# Reshaping a Nanobody Against a YopX Family Protein

The target is a YopX family protein from Fusobacterium, possibly a single domain of it, and the binder is a nanobody. Residues are numbered sequentially along each chain shown.

Target: MKYRVWDKVKRRFADNIVLDKDGDLIEFYQGTSDWTYLTPGECVDRYLISMCSLCKDEREQYIYEGDLVRIDSERPLYTVTYEEGKFLLQNDENAVLHDLFEFYPFQLKKVGNIYQN

Starting binder: QVQLVESGGGSVQAGGSLRLSCAASGYTLSLYTLGWFRQAPGKEREGVAALNPVTDDTYYADSVKGRFTVSLDNAKNTVYLQMNSLKPEDTALYYCAATRIVPSNLLSPESYRYWGQGTQVTVSA

Folding the sequences together gives this model.
């Protein structure tokens, strides 16, 4: 399982937070093998999990939940969402919804994400 | 399925307060852009308050700034709208709404995928 963890406090993707098999977050201390489980409050208040779709864009970059993409070089911007086990593309008008897997990599251009805006 | 249920509506005299609640089942609200909307008879639905799940920033319509506060209680998986200094003009059916995107305008109802049934707020002069 591939994912990113956004740290809302430090405003960066964390490199020391790991998701266990039950969905709980573990913090590792830099330069050591020490670790601890985060409390439920720490998990939901500070960290956002961004799941990898294992799909890639035209530049061979992995596409994650929360990424912003364009399809076939067209102007509309889509957010990659992950709902009920599916990766979807959704625009601001909520009326346009695509399954991410219906597109080939050459059709997709990753242009940003909702976290680092 | 995303199901949103509002509560806390009712009748109150001008100057009074109400707290609306919106609970969700089957998913975690902290992952969603959350909004409160209202619709008075004969008017279009308008955005009242919203919360950005990435930044925790809050947004308010000008007509309610300083009087209304949106908040999320993660432990209860419930979003609230605290409404103070209520005016007759606040009389409306109030909806909570959720969406997984971070819209360009968080107060735009077109951007929200999931909606509650609404709870009535009536403010007497």
């Amino acid at each position: 399982m591939k994912y990113r963890v956004w740290d809302k406090v430090k405003r960066r993707f964390a490199d020391n937070i790991v998701l266990d098999k039950d969905g709980d977050l573990i913090e590792f201390y830099q330069g050591t093998s020490d670790w601890t489980y985060l409390t439920p409050g720490e998990c939901v208040d500070r960290y956002l999990i961004s799941m990898c779709s294992l799909c890639k864009d035209e530049r061979e970059q992995y596409i994650y939940e929360g990424d912003l993409v364009r399809i076939d070089s067209e102007r509309p911007l889509y957010t990659v969402t992950y709902e009920e086990g599916k990766f979807l593309l959704q625009n601001d008008e909520n009326a346009v919804l695509h399954d991410l897997f219906e597109f080939y990599p050459f059709q997709l251009k990753k242009v940003g994400n909702i976290y680092q805006n | 399925q995303v199901q949103l249920v509002e509560s806390g509506g009712g009748s109150v005299q001008a100057g009074g307060s109400l707290r609306l609640s919106c609970a969700a089942s089957g998913y975690t609200l902290s992952l969603y852009t959350l909004g409160w909307f209202r619709q008075a008879p004969g008017k279009e639905r308008e955005g009242v308050a919203a919360l950005n799940p990435v930044t925790d920033d809050t947004y308010y319509a000008d007509s309610v700034k300083g009087r209304f506060t949106v908040s999320l209680d993660n432990a209860k998986n419930t979003v609230y709208l605290q409404m103070n200094s209520l005016k007759p003009e606040d009389t409306a059916l109030y909806y909570c709404a959720a969406t997984r995107i971070v819209p360009s305008n968080l107060l735009s109802p077109e951007s929200y995928r999931y909606w509650g049934q609404g709870t009535q707020v009536t403010v007497s002069a």

Every structure and binding effect described here was computed; nothing was measured in a laboratory.

## 1. V102A with S111G

Carrying V102A and S111G, the binder was predicted to bind far worse than the template, here the starting design, which therefore stayed in place. Both positions are in CDR3. In the template, V102 rested against the target's I114, and the S111 side chain hydrogen-bonded to the backbone of D92. The candidate gave no reliable pose, so its contacts are unknown. Alanine offers less nonpolar surface and glycine has no side chain to bond with, which may explain the drop, though the two effects can't be separated.

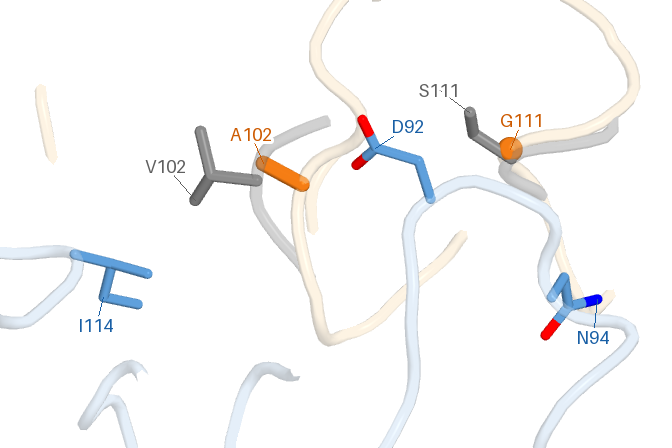
S111G and V102A near target residues D92, N94 and I114, with old side chains gray, new ones orange and the target blue. Here and below, any dashes link polar atoms that lie close in one sampled model; the text follows the consensus of the predictions, so the two can differ.

## 2. V54A with R113K

The substitution set V54A and R113K underperformed the template by a wide margin in the predictions, and the template was kept. V54, in CDR2, had sat against a nonpolar patch of the target made by L48, I114 and Y115. R113, late in CDR3, had lain against N94. Again the model settled on no trustworthy pose. Trimming valine to alanine probably cost nonpolar contact, but lysine at 113 may have contributed too.

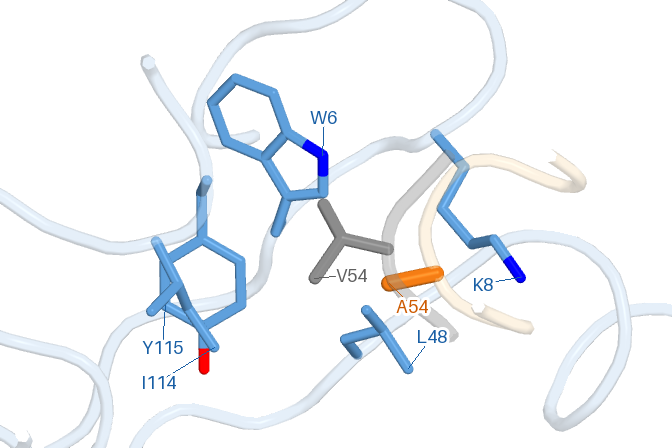
V54A beside target residues W6, K8, L48, I114 and Y115.

## 3. P53L with T99M

Computationally, the binder carrying P53L and T99M bound far less favorably than the template, which was retained. P53 in CDR2 had used its backbone to hydrogen-bond with the target's K8, while the side chain of T99 in CDR3 had hydrogen-bonded to Q90. The candidate's pose was too uncertain to read. Methionine lacks threonine's hydroxyl, so losing the Q90 bond is a plausible part of the cause; the share owed to P53L is unknown.

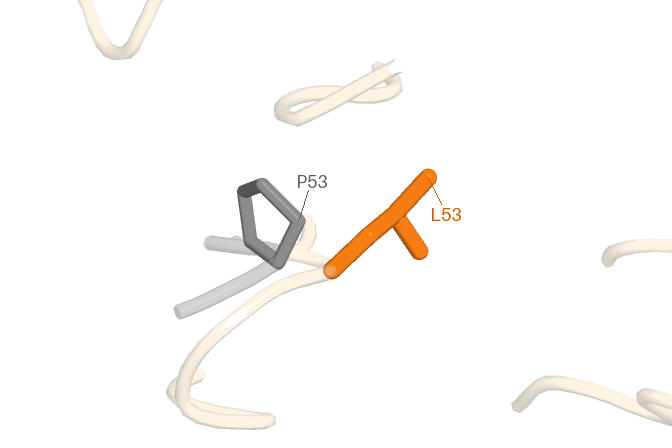
P53L in CDR2, where no target residue lies close enough to be drawn.

## 4. Y112K

Judged against the template, Y112K was predicted to confer greatly diminished binding to the target, and it was not carried forward. Y112 is a CDR3 residue whose backbone hydrogen-bonded to N94 of the target. No dependable pose came back for the lysine version. The substitution replaced an aromatic ring with a flexible charged chain, and that change in character may have disturbed this part of the loop.

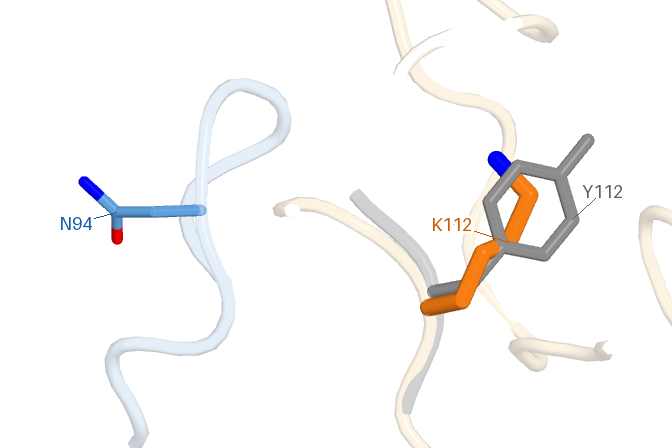
Y112K near target residue N94.

## 5. S30N with S111R

Carrying S30N and S111R, the binder was predicted to bind worse than the template, so the template stood. S30, in CDR1, had only grazed V44 and L48; N30 gained a side-chain hydrogen bond to the backbone of V44. In CDR3, R111 kept the bond to the backbone of D92 and added salt bridges to D92 and E93. Meanwhile T99 lost its hydrogen bond to Q90. That loss may have mattered, but the contacts alone don't explain why a candidate with more charge pairing fared worse.

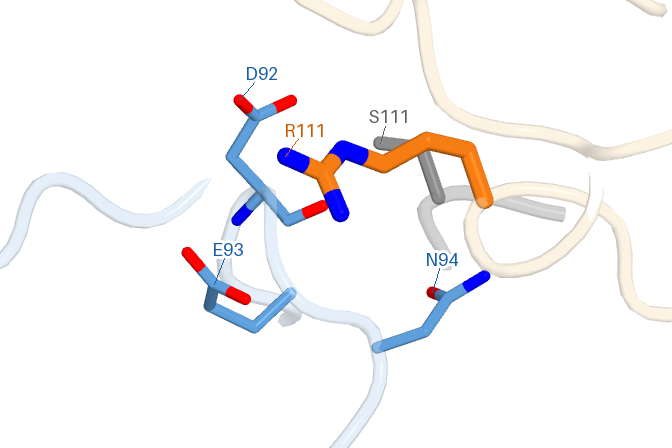
S111R facing target residues D92, E93 and N94.

## 6. I101T

The I101T candidate underperformed the template in the predictions, and the template was unchanged. I101, in CDR3, had made contact with the target's T79, Q90 and D92. T101 still touched T79 and Q90 but no longer D92, and nearby S104 lost its side-chain hydrogen bond to D92. Threonine is more polar than isoleucine and has less nonpolar surface, which probably weakened the packing here.

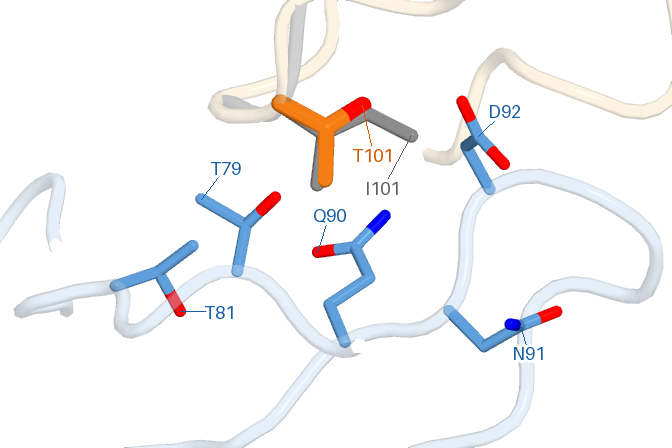
I101T among target residues T79, T81, Q90, N91 and D92.

## 7. V102L

Computationally, the binder carrying V102L bound less favorably than the template, which remained in use. This substitution tested V102 alone. The longer leucine still rested against I114, as valine had, but T99 lost its hydrogen bond to Q90. The added bulk may have shifted CDR3 slightly at T99's expense.

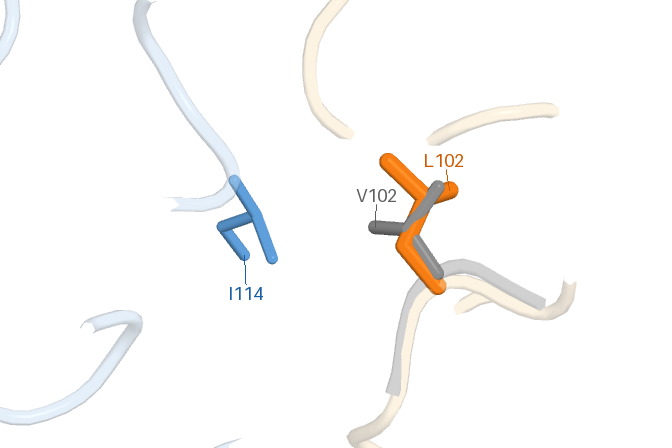
V102L against target residue I114.

## 8. S104Y

Judged against the template, S104Y was predicted to confer diminished binding to the target, and it was set aside. S104 in CDR3 had bonded to D92 twice, once through its backbone and once through its side chain. Y104 kept only the backbone bond, and T99 again lost its link to Q90. Tyrosine is far larger than serine, so its side chain may simply have been too big to take serine's place beside D92.

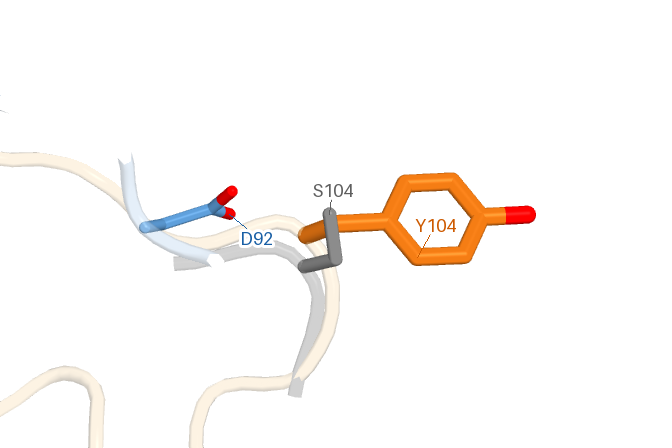
S104Y beside target residue D92.

## 9. Y112F

Carrying Y112F, the binder was predicted to bind worse than the template, which was kept. Phenylalanine differs from tyrosine only in lacking the hydroxyl, yet the backbone hydrogen bond from position 112 to N94 disappeared, leaving no lasting contact with the target there. The hydroxyl may help hold the loop in shape, although the contacts don't show how.

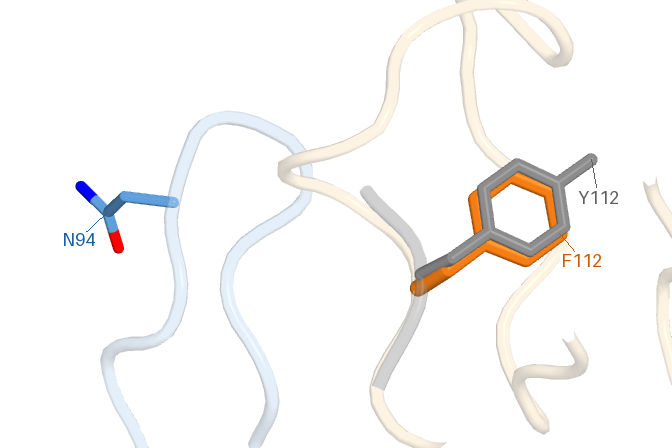
Y112F near target residue N94.

## 10. L29S with S30G

The substitution set L29S and S30G outperformed the template by a wide margin in the predictions, and this candidate became the new template. Both positions are in CDR1. L29 had made no lasting contact with the target, and S29 only brushed Y82. Position 30 moved from the edge of V44 and L48 to a light touch on E65. Next to them, the binder's L31 now rested against I114. Smaller residues may have let CDR1 settle differently, but such modest contacts don't account for so large a gain, nor show which substitution drove it.

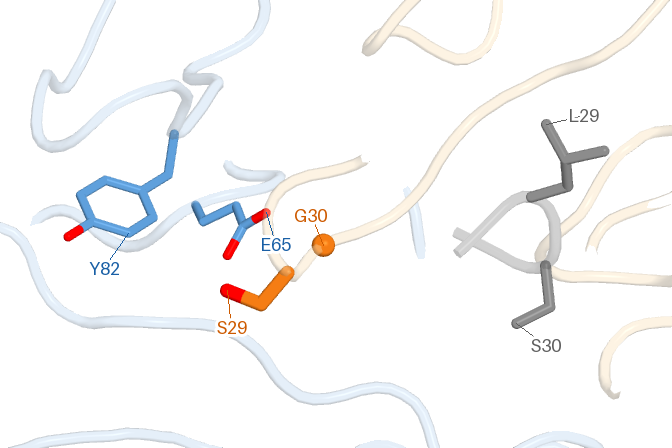
S30G and L29S near target residues E65 and Y82, with the old binder laid onto the new pose.

## 11. T55V with I101Y

Computationally, the binder carrying T55V and I101Y bound far less favorably than the new template, which stayed. T55 in CDR2 had only skimmed the target's R11, whereas I101 had packed against T79, Q90 and D92. The model offered no reliable pose for the pair. Tyrosine is much bulkier than isoleucine and may not fit in that space, though T55V can't be ruled out as a contributor.

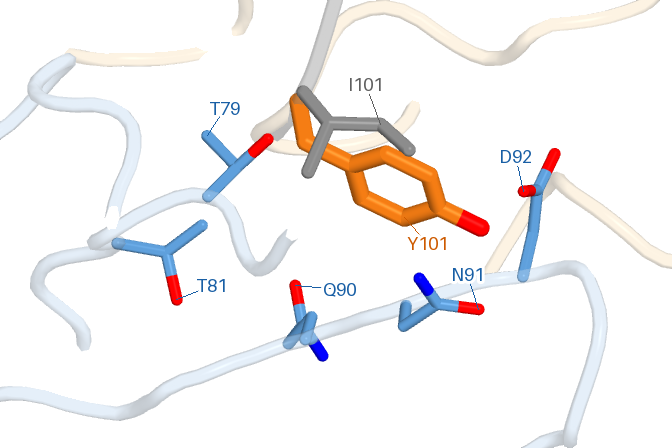
I101Y among target residues T79, T81, Q90, N91 and D92.

## 12. P53L with T99M, on the new template

Judged against the template, P53L and T99M were predicted to confer greatly diminished binding to the target, so the template held. This was the pair from trial 3, now beside the altered CDR1. The same contacts were at stake, P53's backbone bond to K8 and T99's side-chain bond to Q90, and once more no pose could be trusted. The new CDR1 did not make the pair tolerable, and losing threonine's hydroxyl remains a likely factor.

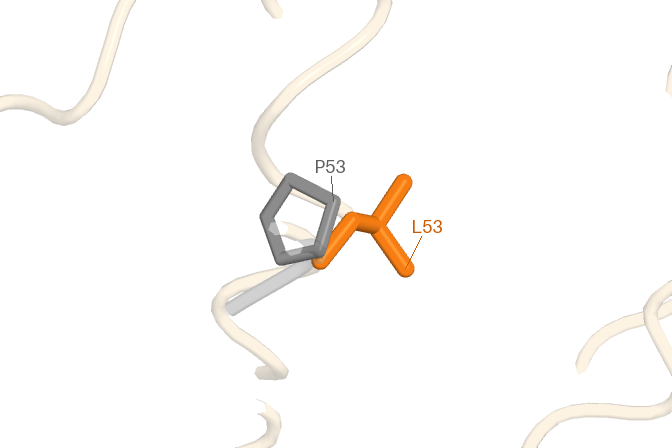
P53L on the new template, again with no target residue close enough to be drawn.

## 13. I101T, on the new template

Carrying I101T, the binder was predicted to bind worse than the template, which was not replaced. T101 kept its contacts with T79 and Q90 and lost the one with D92, as it had in trial 6. This time no other contact was lost, which supports the idea that isoleucine's larger nonpolar surface is itself useful here.

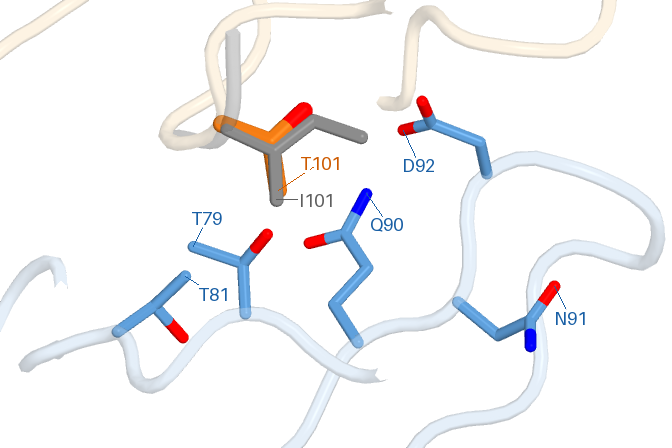
I101T on the new template, among target residues T79, T81, Q90, N91 and D92.

## 14. G30Y with Y114R

The substitution set G30Y and Y114R underperformed the template by a wide margin in the predictions, and the template was retained. Y30 gained contact with Y82 and E83 and a side-chain hydrogen bond to the backbone of E84. In CDR3, R114 exchanged tyrosine's hydrogen bond to E83 for a salt bridge. The only recorded loss was L31's contact with I114. On paper the interface looks richer, so the contacts don't explain the result; a bulky residue in CDR1 may carry a cost they don't show.

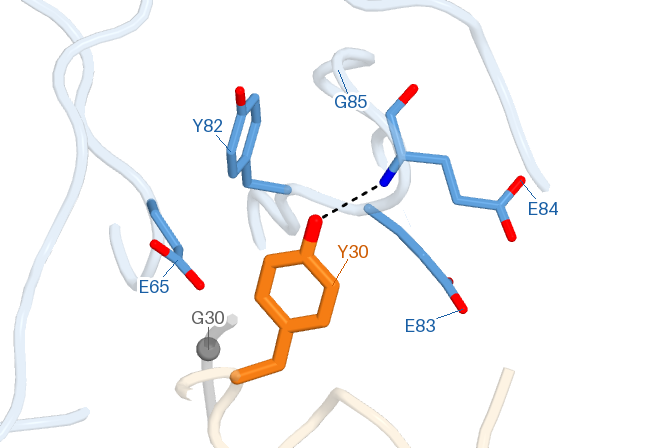
G30Y near target residues E65, Y82, E83, E84 and G85.

## 15. R100Y

Computationally, the binder carrying R100Y bound far less favorably than the template, which was kept. R100, in CDR3, had formed a salt bridge with E65, lain against T81 and E83, and hydrogen-bonded through its side chain to the backbone of Y82. The tyrosine version had no dependable pose. Tyrosine has no positive charge to offer E65 and E83, a likely reason for the drop.

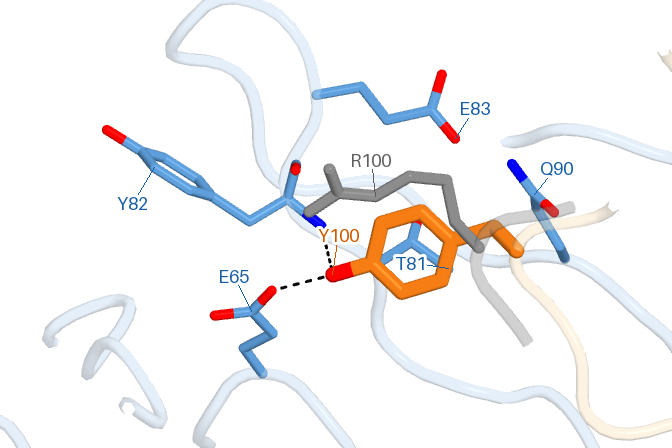
R100Y near target residues E65, T81, Y82, E83 and Q90.

## 16. S108R

Judged against the template, S108R was predicted to confer improved binding to the target, and it became the new template. S108, in CDR3, had made no lasting contact. R108 lay against E93 and hydrogen-bonded through its side chain to that residue's backbone. In exchange, L31 lost its contact with I114 and R100 its salt bridge with E65. A positive charge beside acidic E93 probably helped outweigh those losses.

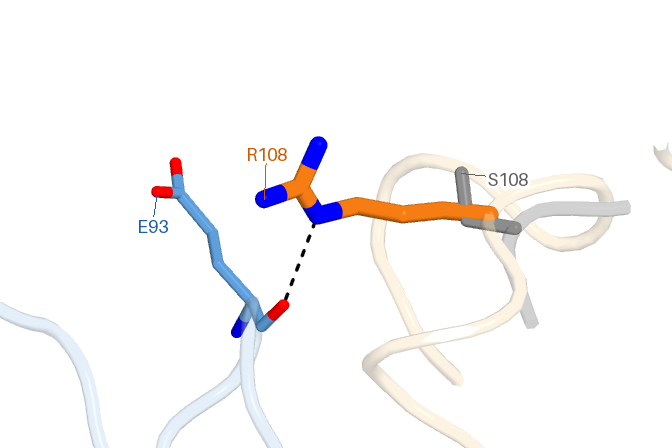
S108R reaching target residue E93.

## 17. L31M with R108Y

Carrying L31M and R108Y, the binder was predicted to bind worse than the template, which stayed as it was. M31, in CDR1, packed against L48 and I114, which L31 had only skimmed. Y108 merely grazed D92 and E93, giving up arginine's bond and its charge. R100 regained its salt bridge with E65, and N74 and Y114 each gained a hydrogen bond, but R113 lost its bond to Q90 and its contact with A95, and S111 lost a backbone bond to Q90. Losing the charge beside E93 may have hurt, though L31M was changed too.

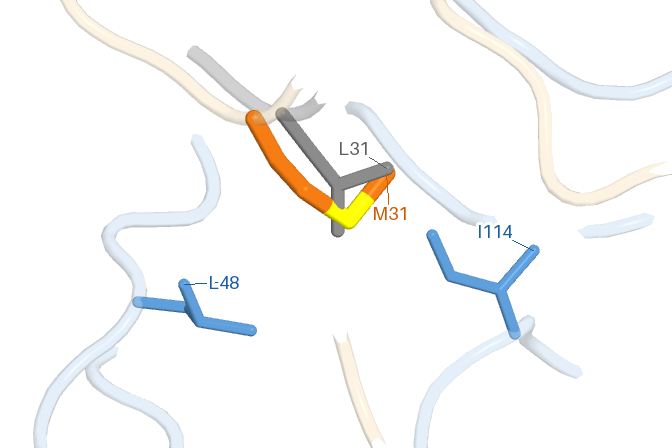
L31M near target residues L48 and I114.

## The best design

The best candidate was the one from trial 16, carrying L29S, S30G and S108R. It was predicted to bind far better than the starting design.

Best binder: QVQLVESGGGSVQAGGSLRLSCAASGYTSGLYTLGWFRQAPGKEREGVAALNPVTDDTYYADSVKGRFTVSLDNAKNTVYLQMNSLKPEDTALYYCAATRIVPSNLLRPESYRYWGQGTQVTVSA

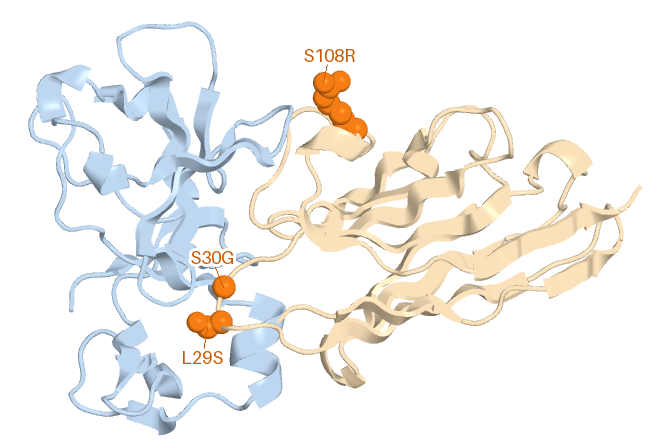
The whole complex, with the target pale blue, the binder pale orange and the changed side chains as orange spheres.

## What this target wants from a binder

The predictions favor a CDR3 that meets the target's acidic and polar strands with matched chemistry. R100 should stay arginine, beside E83 and the backbone of Y82; tyrosine was costly there. Position 108 rewarded arginine next to E93. More positive charge is not always better, however: S111R and Y114R each appeared in a losing pair.

Position 101 favors isoleucine. Threonine lost ground twice, and tyrosine did so alongside T55V. Position 102 favors valine against I114, since leucine was worse and alanine fell far behind in a pair. S104 should stay small and able to bond with D92, and Y112 should stay tyrosine, as both lysine and phenylalanine were worse.

Other advice is less certain because substitutions came together. V54 seems worth keeping against L48, I114 and Y115, and T99 worth keeping for Q90. In CDR1, serine at 29 with glycine at 30 was strongly favored as a pair, while tyrosine at 30 lost in company. D56, which pairs with K8, was never varied, so keeping it is a cautious choice, not a tested one.